# Fitting a minibinder to a greasy, helical face of stage II sporulation protein R

Large aromatic side chains offer a binder plenty of surface to bury, but the charged groups beside them are costly to pull out of water without a partner. This site on stage II sporulation protein R, from Bacillota, has both: its helices display tryptophan, phenylalanine and leucine next to glutamate, aspartate and arginine.

Target sequence, possibly one domain of the protein: MARFWRRLGILALAAGALTWGAGLLRDSKALEENLVRLHVVANSDSQEDQDLKLQVRDAIVAQLNGVMEELDSAQEAKEFLAEHLGELEDTANRVLQQAGSHLKAQVSLALEEFPTRVYDTFQLPAGLYEALRVTIGEGAGHNWWCVVFPTLCVPASSEGFQETAEASGLSSQLAGTLTREEGEYEIRFQFLDWLGQVKNWLHS

The starting design, an 81-residue minibinder: SEEEVEKLEPEFLKKFIETLKEMIEAGISEEEIKEFIKFNALYFYILDSPEFGLTPEKKKELIEMALKFMDNVMKIVKKRQ

Predicted structure:
């Protein structure tokens, strides 16, 4: 009798943990589906190549800024980017040529591993994200990491972040979890970040 | 190695208990405490289940990730005090 009730209690805890885990996976999937990120990789760690990376980044972000704000979803953003990779590559190479560089850039769109990133008003957990990748030359230098959809590559207030994230398709709770304010969501972010690190670990 | 895992498992449990005690003392919400417990229950289940085919090195990596997670939670909890 006692063994039956103890076993029933263990099963209930296991079911609760699995249900909670499924919810966590759902939130992680929502991040992947509702964000498009940017990854600009410099040729090397030299100051000249790092400066070129920032110039290329600025031009790419400027080219995308108005368009991304007019799109209704990350899916539309991914489709637009996929159709305009050649134009984005041309922009990156024009910037390099105007700077007097012999380096060439390549642009692609793919699912990539991202580390935990902390920005001024929000943070994003580690994990797999669809990303626009701009590789300059050998791509052996330090990276620049950003979000191109919704448009968050330019610093925004906490208020602006949550409104923007909700408009892009994230739930109010998930958007709140990504803000950097102290409160009820700080520990929940750690769960999402842990899950993202596990996803990267499995993918690598 | 098996030896490294055997050393880390008690450390994981100790850190879980210590963190849980600090959460209760700091007045962390019942909902957040329940989520923390569910996280650790799921983690123990994964580590003990042969179905996942985890090598000792994979188990070590997972335990080390969990220890870092708990350190981060402890920092948050102590900041609220």
């Amino acid at each position: 009798m006692a063994r039956f009730w103890r076993r029933l209690g263990i099963l209930a805890l296991a079911a609760g943990a699995l249900t909670w885990g499924a919810g966590l996976l759902r939130d992680s999937k929502a991040l992947e589906e509702n964000l498009v990120r940017l990854h600009v990789v410099a040729n090397s760690d030299s100051q000249e190549d790092q400066d070129l990376k920032l110039q290329v980044r600025d031009a790419i972000v400027a080219q995308l800024n108005g368009v991304m704000e007019e799109l209704d979803s990350a899916q539309e953003a991914k489709e637009f980017l996929a159709e305009h990779l050649g134009e984005l590559e041309d922009t990156a190479n024009r910037v390099l040529q105007q700077a007097g560089s012999h380096l060439k850039a390549q642009v692609s769109l793919a699912l990539e591993e991202f580390p935990t990133r902390v920005y001024d008003t929000f943070q994003l957990p580690a994990g797999l994200y669809e990303a626009l990748r701009v590789t300059i030359g050998e791509g052996a230098g330090h990276n620049w990491w950003c979000v191109v959809f919704p448009t968050l590559c330019v610093p925004a207030s906490s208020e602006g972040f949550q409104e923007t994230a909700e408009a892009s398709g994230l739930s109010s709770q998930l958007a709140g979890t990504l803000t950097r304010e102290e409160g009820e969501y700080e520990i929940r972010f750690q769960f999402l970040d842990w899950l993202g690190q596990v996803k990267n670990w499995l993918h690598s | 190695s098996e030896e490294e895992v055997e050393k880390l498992e008690p450390e994981f449990l100790k850190k879980f208990i210590e963190t849980l005690k600090e959460m209760i003392e700091a007045g962390i919400s019942e909902e957040e405490i329940k989520e923390f417990i569910k996280f650790n229950a799921l983690y123990f289940y994964i580590l003990d289940s042969p179905e996942f085919g985890l090598t000792p090195e994979k188990k070590k990596e997972l335990i080390e990730m969990a220890l870092k997670f708990m350190d981060n939670v402890m920092k948050i909890v102590k900041k609220r005090q």

The binder meets the target with its second and third helices. All structures here are computer models, and the binding outcomes are predictions drawn from them, not measurements. Each step makes one replacement in the best design so far, and only improvements are carried forward.

## Around the target's Ile187 and Phe191

Q: Step 1 is E32D, on binder helix 2, where Glu32 grazes the target's Glu184 and Ile187. Does this variant outperform the starting design at binding?

A: No, it is predicted to underperform. The shorter Asp32 rests against Ile187, while binder Tyr45 reaches target Ile10 and binder Asp48 forms a salt bridge with target Arg6. These added contacts do not explain the decline.

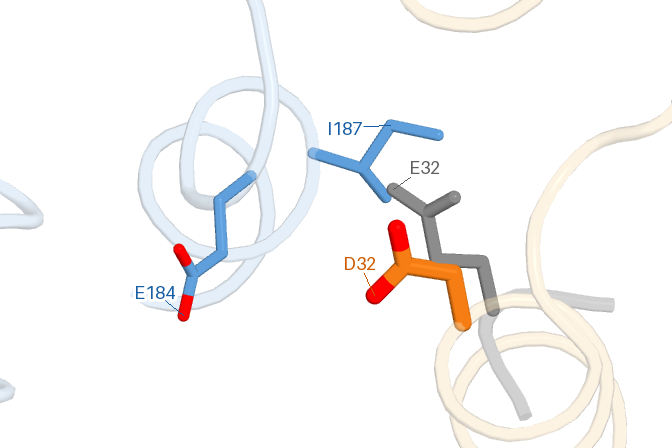
E32D beside target Glu184 and Ile187, with the old side chain in gray, the new one in orange and target residues in blue. Each close-up shows one of several predicted models, with close polar atoms joined by dashes; the description keeps to bonds found in a majority of the models.

Q: Val73, on binder helix 3, sits against the target's Ile187 and Gln190. Could V73R, step 2, give the binder a tighter hold?

A: No, the predicted hold is far looser. The variant cannot be placed reliably on the target, but a long, charged arginine probably suits this small hydrophobic contact poorly.

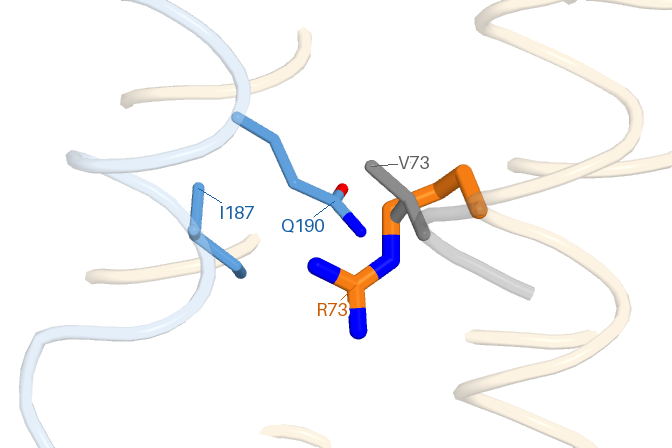
V73R with target Ile187 and Gln190.

Q: Step 3, F36D, replaces a helix 2 ring that just brushes the target's Phe191. Is the variant worse at binding than the starting design?

A: Yes, it is predicted to be worse, and its bound position is uncertain. Even at a light contact, it may be costly to put a carboxylate where a ring sits beside another ring.

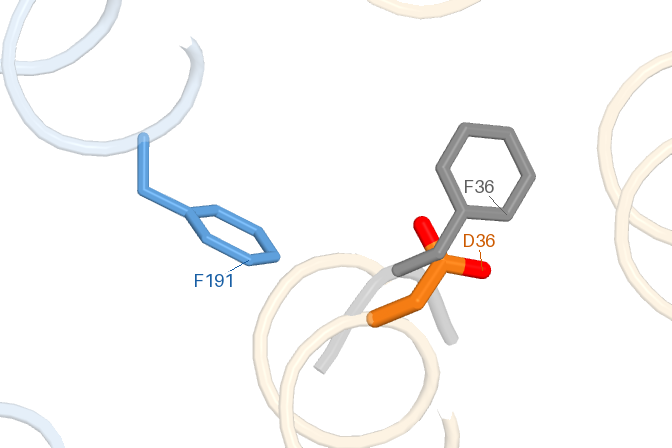
F36D with target Phe191.

## Where helix 2 meets the target's Ala17 and Trp20

Q: Binder Leu42 makes glancing contact with the target's Ala17 and Leu18. Does L42H, step 4, push affinity up or down?

A: Down, and sharply, in the prediction. No dependable complex emerges, though a polar imidazole is plausibly a poor match for these hydrocarbon neighbors.

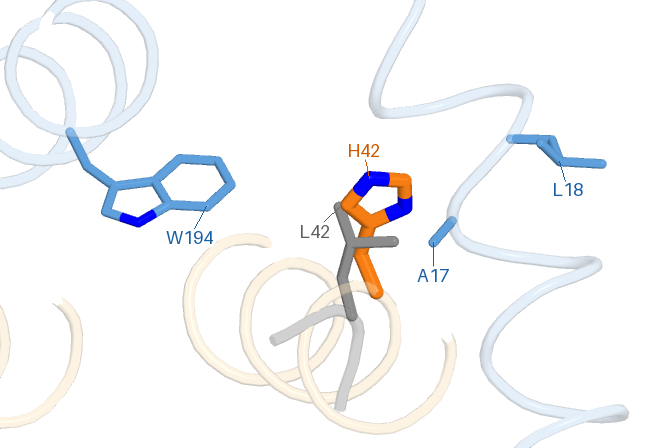
L42H among target Ala17, Leu18 and Trp194.

Q: Binder Glu35 lies against the target's Trp20 and Phe191 and forms a salt bridge with its Arg188. Where does step 5, E35K, belong: stronger binder, weaker binder or no change?

A: Weaker binder, as computed. The new contacts are uncertain, but reversing the charge would be expected to turn attraction to Arg188 into repulsion.

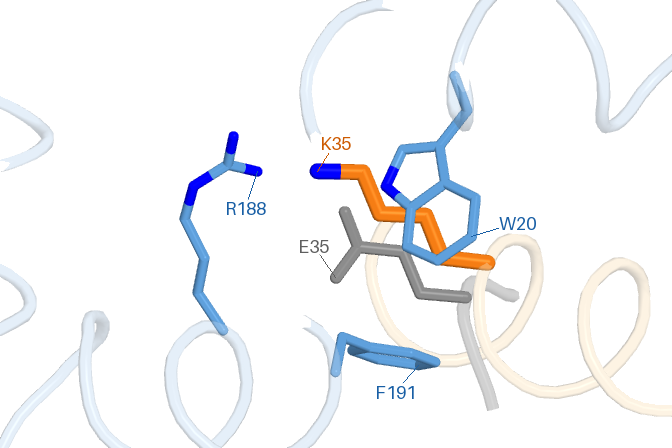
E35K with target Trp20, Arg188 and Phe191.

## Helix 3 and the loop before it

Q: Step 6 is I76K, where binder Ile76 nestles against the target's Glu186, Ile187 and Gln190. Does it outperform the best design so far, still the starting sequence?

A: No, it underperforms in the prediction and has no well-defined placement. Lysine could in principle pair with Glu186, but losing a branched hydrophobic side chain seems to matter more.

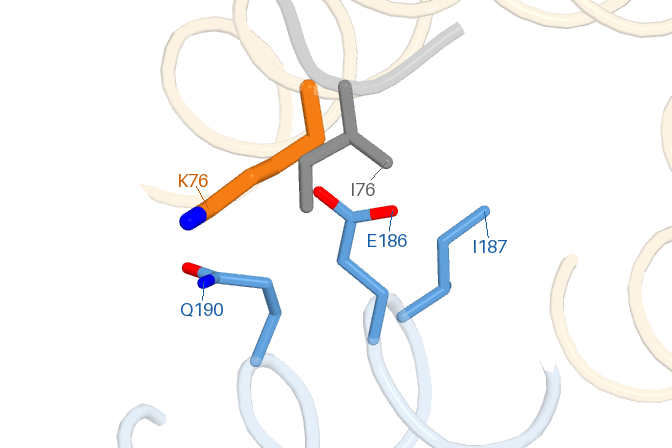
I76K with target Glu186, Ile187 and Gln190.

Q: Phe52, in a binder loop, has no lasting contact with the target. Could F52Y, step 7, tighten the binder's hold?

A: No, the computed hold is looser. The replacement adds only a hydroxyl, yet the modeled complex becomes unreliable. The contacts offer no explanation.

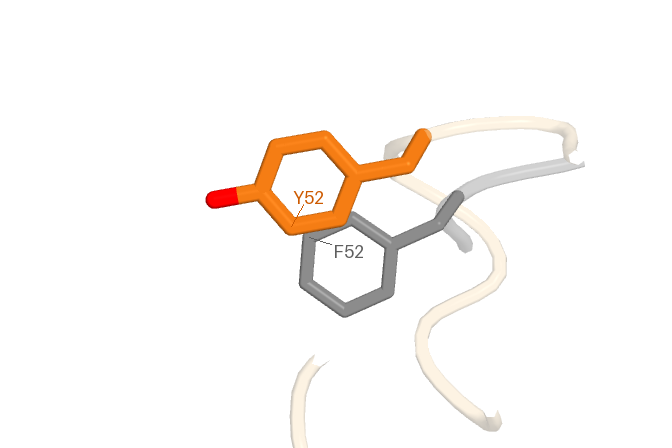
F52Y, with no target residue near enough to draw.

Q: Step 8, A66F, puts a ring on helix 3 in place of Ala66, which makes no consistent contact with the target. Is this variant worse at binding than the best design so far?

A: No, it is predicted to be better, and A66F is carried forward. Phe66 lightly touches target Trp194. Elsewhere, binder Lys38 gains target Gly16 and binder Ile76 loses target Ile187. The ring may fill space beside the tryptophan that a methyl cannot reach, although so light a contact is probably only part of the reason.

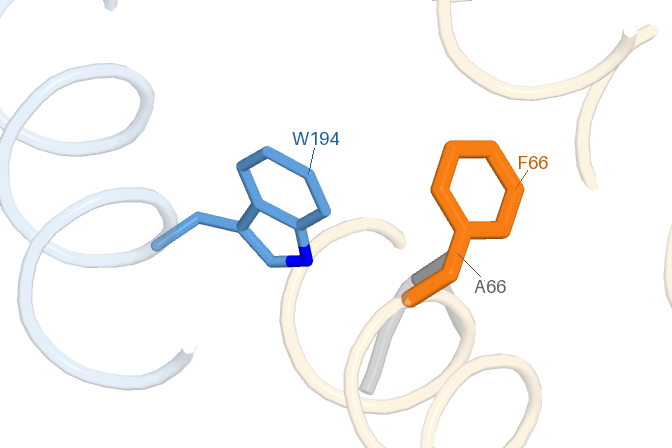
A66F with target Trp194.

## Across the target's Trp20 and Trp194

Q: Lys38, on binder helix 2, now stretches over the target's Gly16, Ala17 and Trp20. Which way does K38G, step 9, move affinity?

A: Down, by prediction. Gly38 keeps only a faint contact with Trp20. Binder Glu32 and Ile76 pick up target Ile187, and binder Phe66 settles onto target Trp194, but binder Leu62 and Val73 lose target Trp201 and Gln190, respectively. The lysine's long carbon chain likely supplies useful packing, and glycine may also loosen the helix.

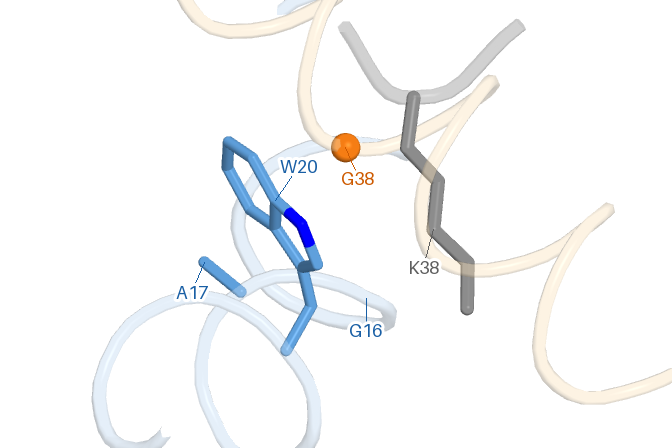
K38G with target Gly16, Ala17 and Trp20.

Q: Next door, binder Phe39 contacts the target's Trp20, Phe191 and Trp194. Does step 10, F39S, make a stronger binder, a weaker one or no change?

A: A weaker one, the prediction says. Ser39 keeps only Phe191. Binder Phe66, Asn72 and Val73 add packing against target Trp194, Gln190 and Ile187, respectively, while binder Lys38 loses target Gly16. A small, polar serine presumably cannot fill the space among these rings.

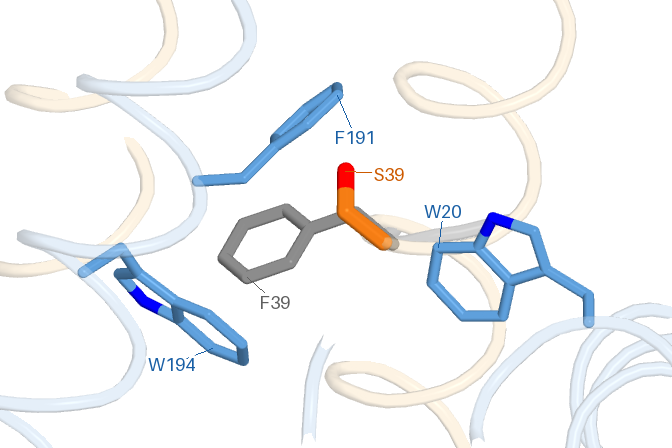
F39S with target Trp20, Phe191 and Trp194.

Q: Step 11 is F69Y, on helix 3, where binder Phe69 leans on the target's Gln190, Phe191 and Trp194. Does it outperform the best design so far?

A: Yes, it is predicted to outperform, so F69Y joins A66F. Tyr69 lies against target Gln190, Asp193, Trp194 and Gln197, and hydrogen bonds to Asp193. Binder Met65 and Phe66 close in on Trp194 as binder Tyr43 leaves it, and binder Asn72 adds packing with Gln190. Tyrosine probably helps by keeping an aromatic ring at the interface while offering a hydroxyl to the nearby carboxylate.

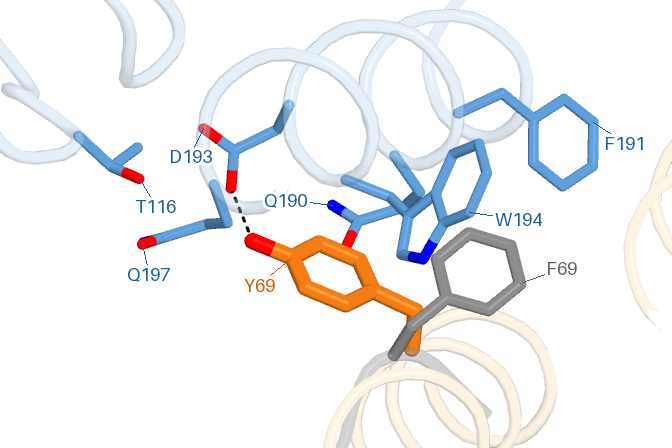
F69Y among target Thr116, Gln190, Phe191, Asp193, Trp194 and Gln197.

Q: With Tyr69 in place, binder Phe39 still touches the target's Trp20, Phe191 and Trp194. Could F39S, step 12, give this design a tighter hold?

A: No, the modeled hold is much looser. Ser39 again keeps only Phe191. Binder Tyr69 gains Phe191 but loses its packing and hydrogen bond with target Asp193, and binder Met65 loses Trp194. This suggests that Phe39 also helps to position residues on helix 3.

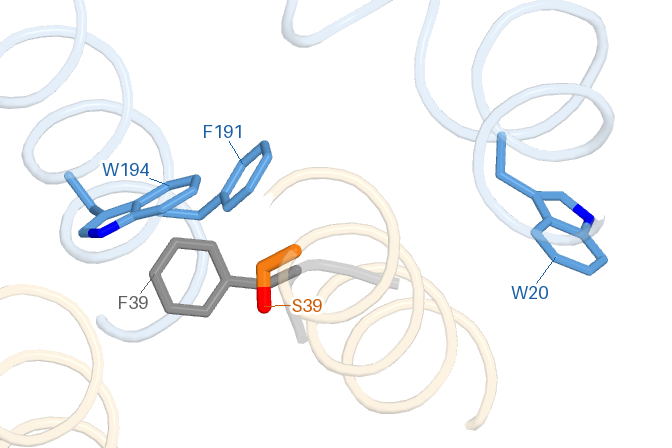
F39S beside target Trp20, Phe191 and Trp194.

Q: Step 13, E35I, replaces the helix 2 glutamate that touches target Trp20 and pairs with target Arg188. Is the variant worse at binding than the best design so far?

A: Yes, far worse in the prediction, with no trustworthy arrangement of the two proteins. Isoleucine carries no charge to repel Arg188, so losing the salt bridge may be damaging in itself, even with a hydrophobic substitute beside Trp20.

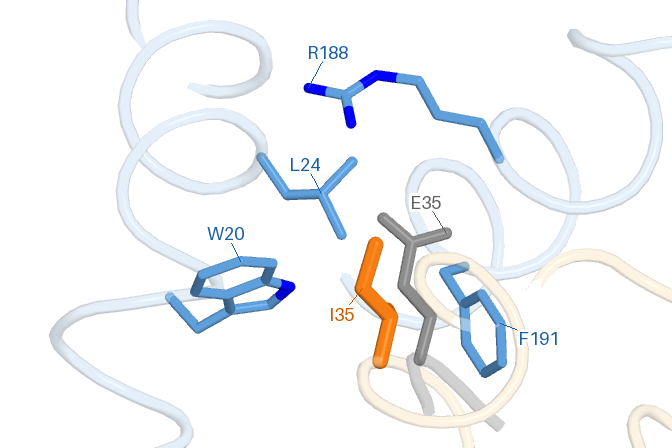
E35I with target Trp20, Leu24, Arg188 and Phe191.

Q: Step 14, K38A, trims the binder lysine that covers target Gly16, Ala17 and Trp20 to a methyl. Does affinity go up or down?

A: Predicted affinity goes down. Ala38 retains Ala17 and Trp20 but not Gly16, while binder Tyr43 regains target Trp194. Alanine is comfortable in helices, so lost side-chain reach is the likelier explanation shared by this result and the glycine one.

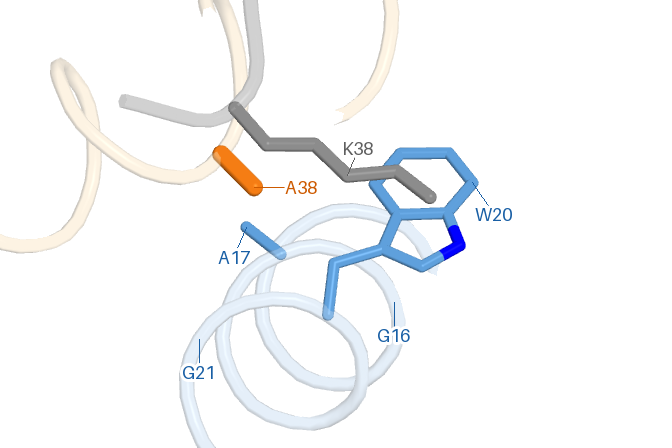
K38A with target Gly16, Ala17, Trp20 and Gly21.

Q: In the best design so far, Tyr43 on helix 2 has no persistent target contact. How does step 15, Y43F, sort: stronger binder, weaker binder or no change?

A: Stronger binder, as computed, and Y43F is kept. Phe43 rests against target Trp194, although binder Lys79 loses a salt bridge with target Glu186. Without a hydroxyl that needs water or a partner, the ring may settle more easily beside the tryptophan.

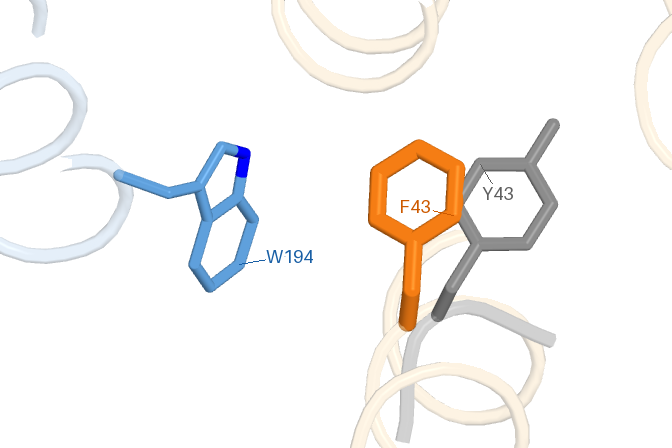
Y43F with target Trp194.

## Along the face of helix 2

Q: Binder Leu42 now skims the target's Ala17, Leu18, Trp20 and Gly21. Does L42I, step 16, outperform the best design so far?

A: No, it is expected to underperform. Ile42 presses more firmly on Ala17 and Trp20, so the contacts alone do not explain the loss. Given the histidine result, this position may prefer leucine's shape as well as its hydrophobicity.

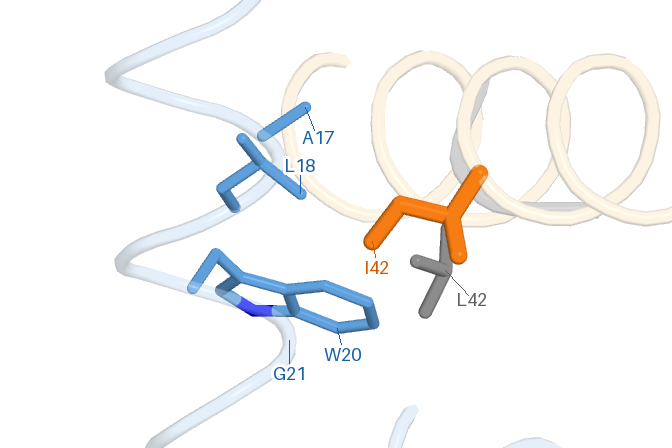
L42I with target Ala17, Leu18, Trp20 and Gly21.

Q: Binder Glu35 still meets target Trp20 and bridges to target Arg188. Could E35K, step 17, tighten the hold of this updated design?

A: No, the predicted hold is far looser, and the binding geometry is unresolved. Every replacement tried here removes the carboxylate, which points to the Arg188 pairing as the likely common loss.

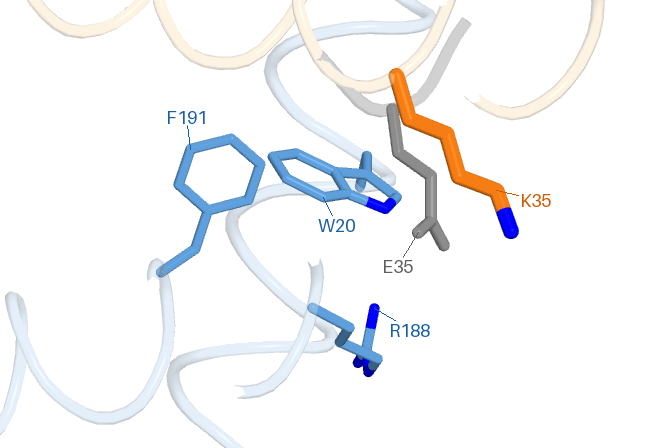
E35K beside target Trp20, Arg188 and Phe191.

Q: Step 18 makes F39S in the binder carrying Phe43, where Phe39 still sits among the target's Trp20, Phe191 and Trp194. Does it push affinity up or down?

A: Down, according to the prediction. Ser39 touches Trp20 and Phe191 but not Trp194. Binder Glu32, Leu42 and Leu62 gain target Ile187, Phe191 and Trp194, respectively. However, binder Phe36 loses Phe191, and binder Tyr69 again loses its packing and hydrogen bond with target Asp193. The rearrangement apparently cannot make up for the missing ring.

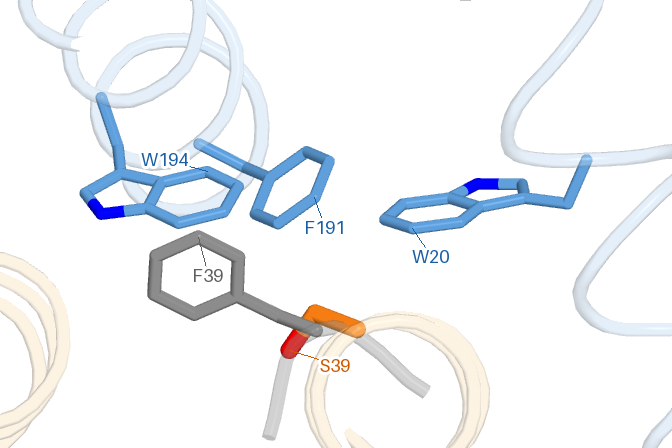
F39S among target Trp20, Phe191 and Trp194.

## The whole interface

The best design overall comes from step 15 and carries A66F+F69Y+Y43F. It is predicted to bind far better than the starting design, and its interface is modeled with confidence.

Its sequence: SEEEVEKLEPEFLKKFIETLKEMIEAGISEEEIKEFIKFNALFFYILDSPEFGLTPEKKKELIEMFLKYMDNVMKIVKKRQ

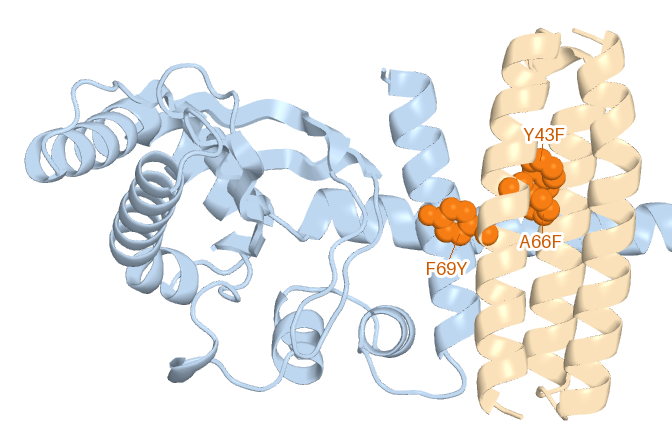
The final complex, with the target in pale blue, the binder in pale orange and the side chains changed by A66F+F69Y+Y43F as orange spheres.

The predictions favor a binder that surrounds the target's Trp194 with aromatic rings. Binder Phe39 links it to target Trp20 and Phe191, and each retained replacement ends up against it. Phenylalanine is favored at binder positions 43 and 66, and tyrosine at 69, where the hydroxyl finds a partner in target Asp193.

Around that center, the predictions favor binder Glu35 opposite target Arg188, the long Lys38 side chain across target Gly16, Ala17 and Trp20, and the binder's hydrophobic Phe36, Leu42, Val73 and Ile76. Helix 3 also covers target Trp201 and pairs its own Arg80 with target Glu186, though no step tests those contacts directly.

On this computed evidence, the binder changes to avoid are removing the acid at 35, shrinking 38 or 39, and putting charge at 36, 73 or 76. Position 42 does better with leucine than with histidine or even isoleucine, and loop position 52 does better without an added hydroxyl.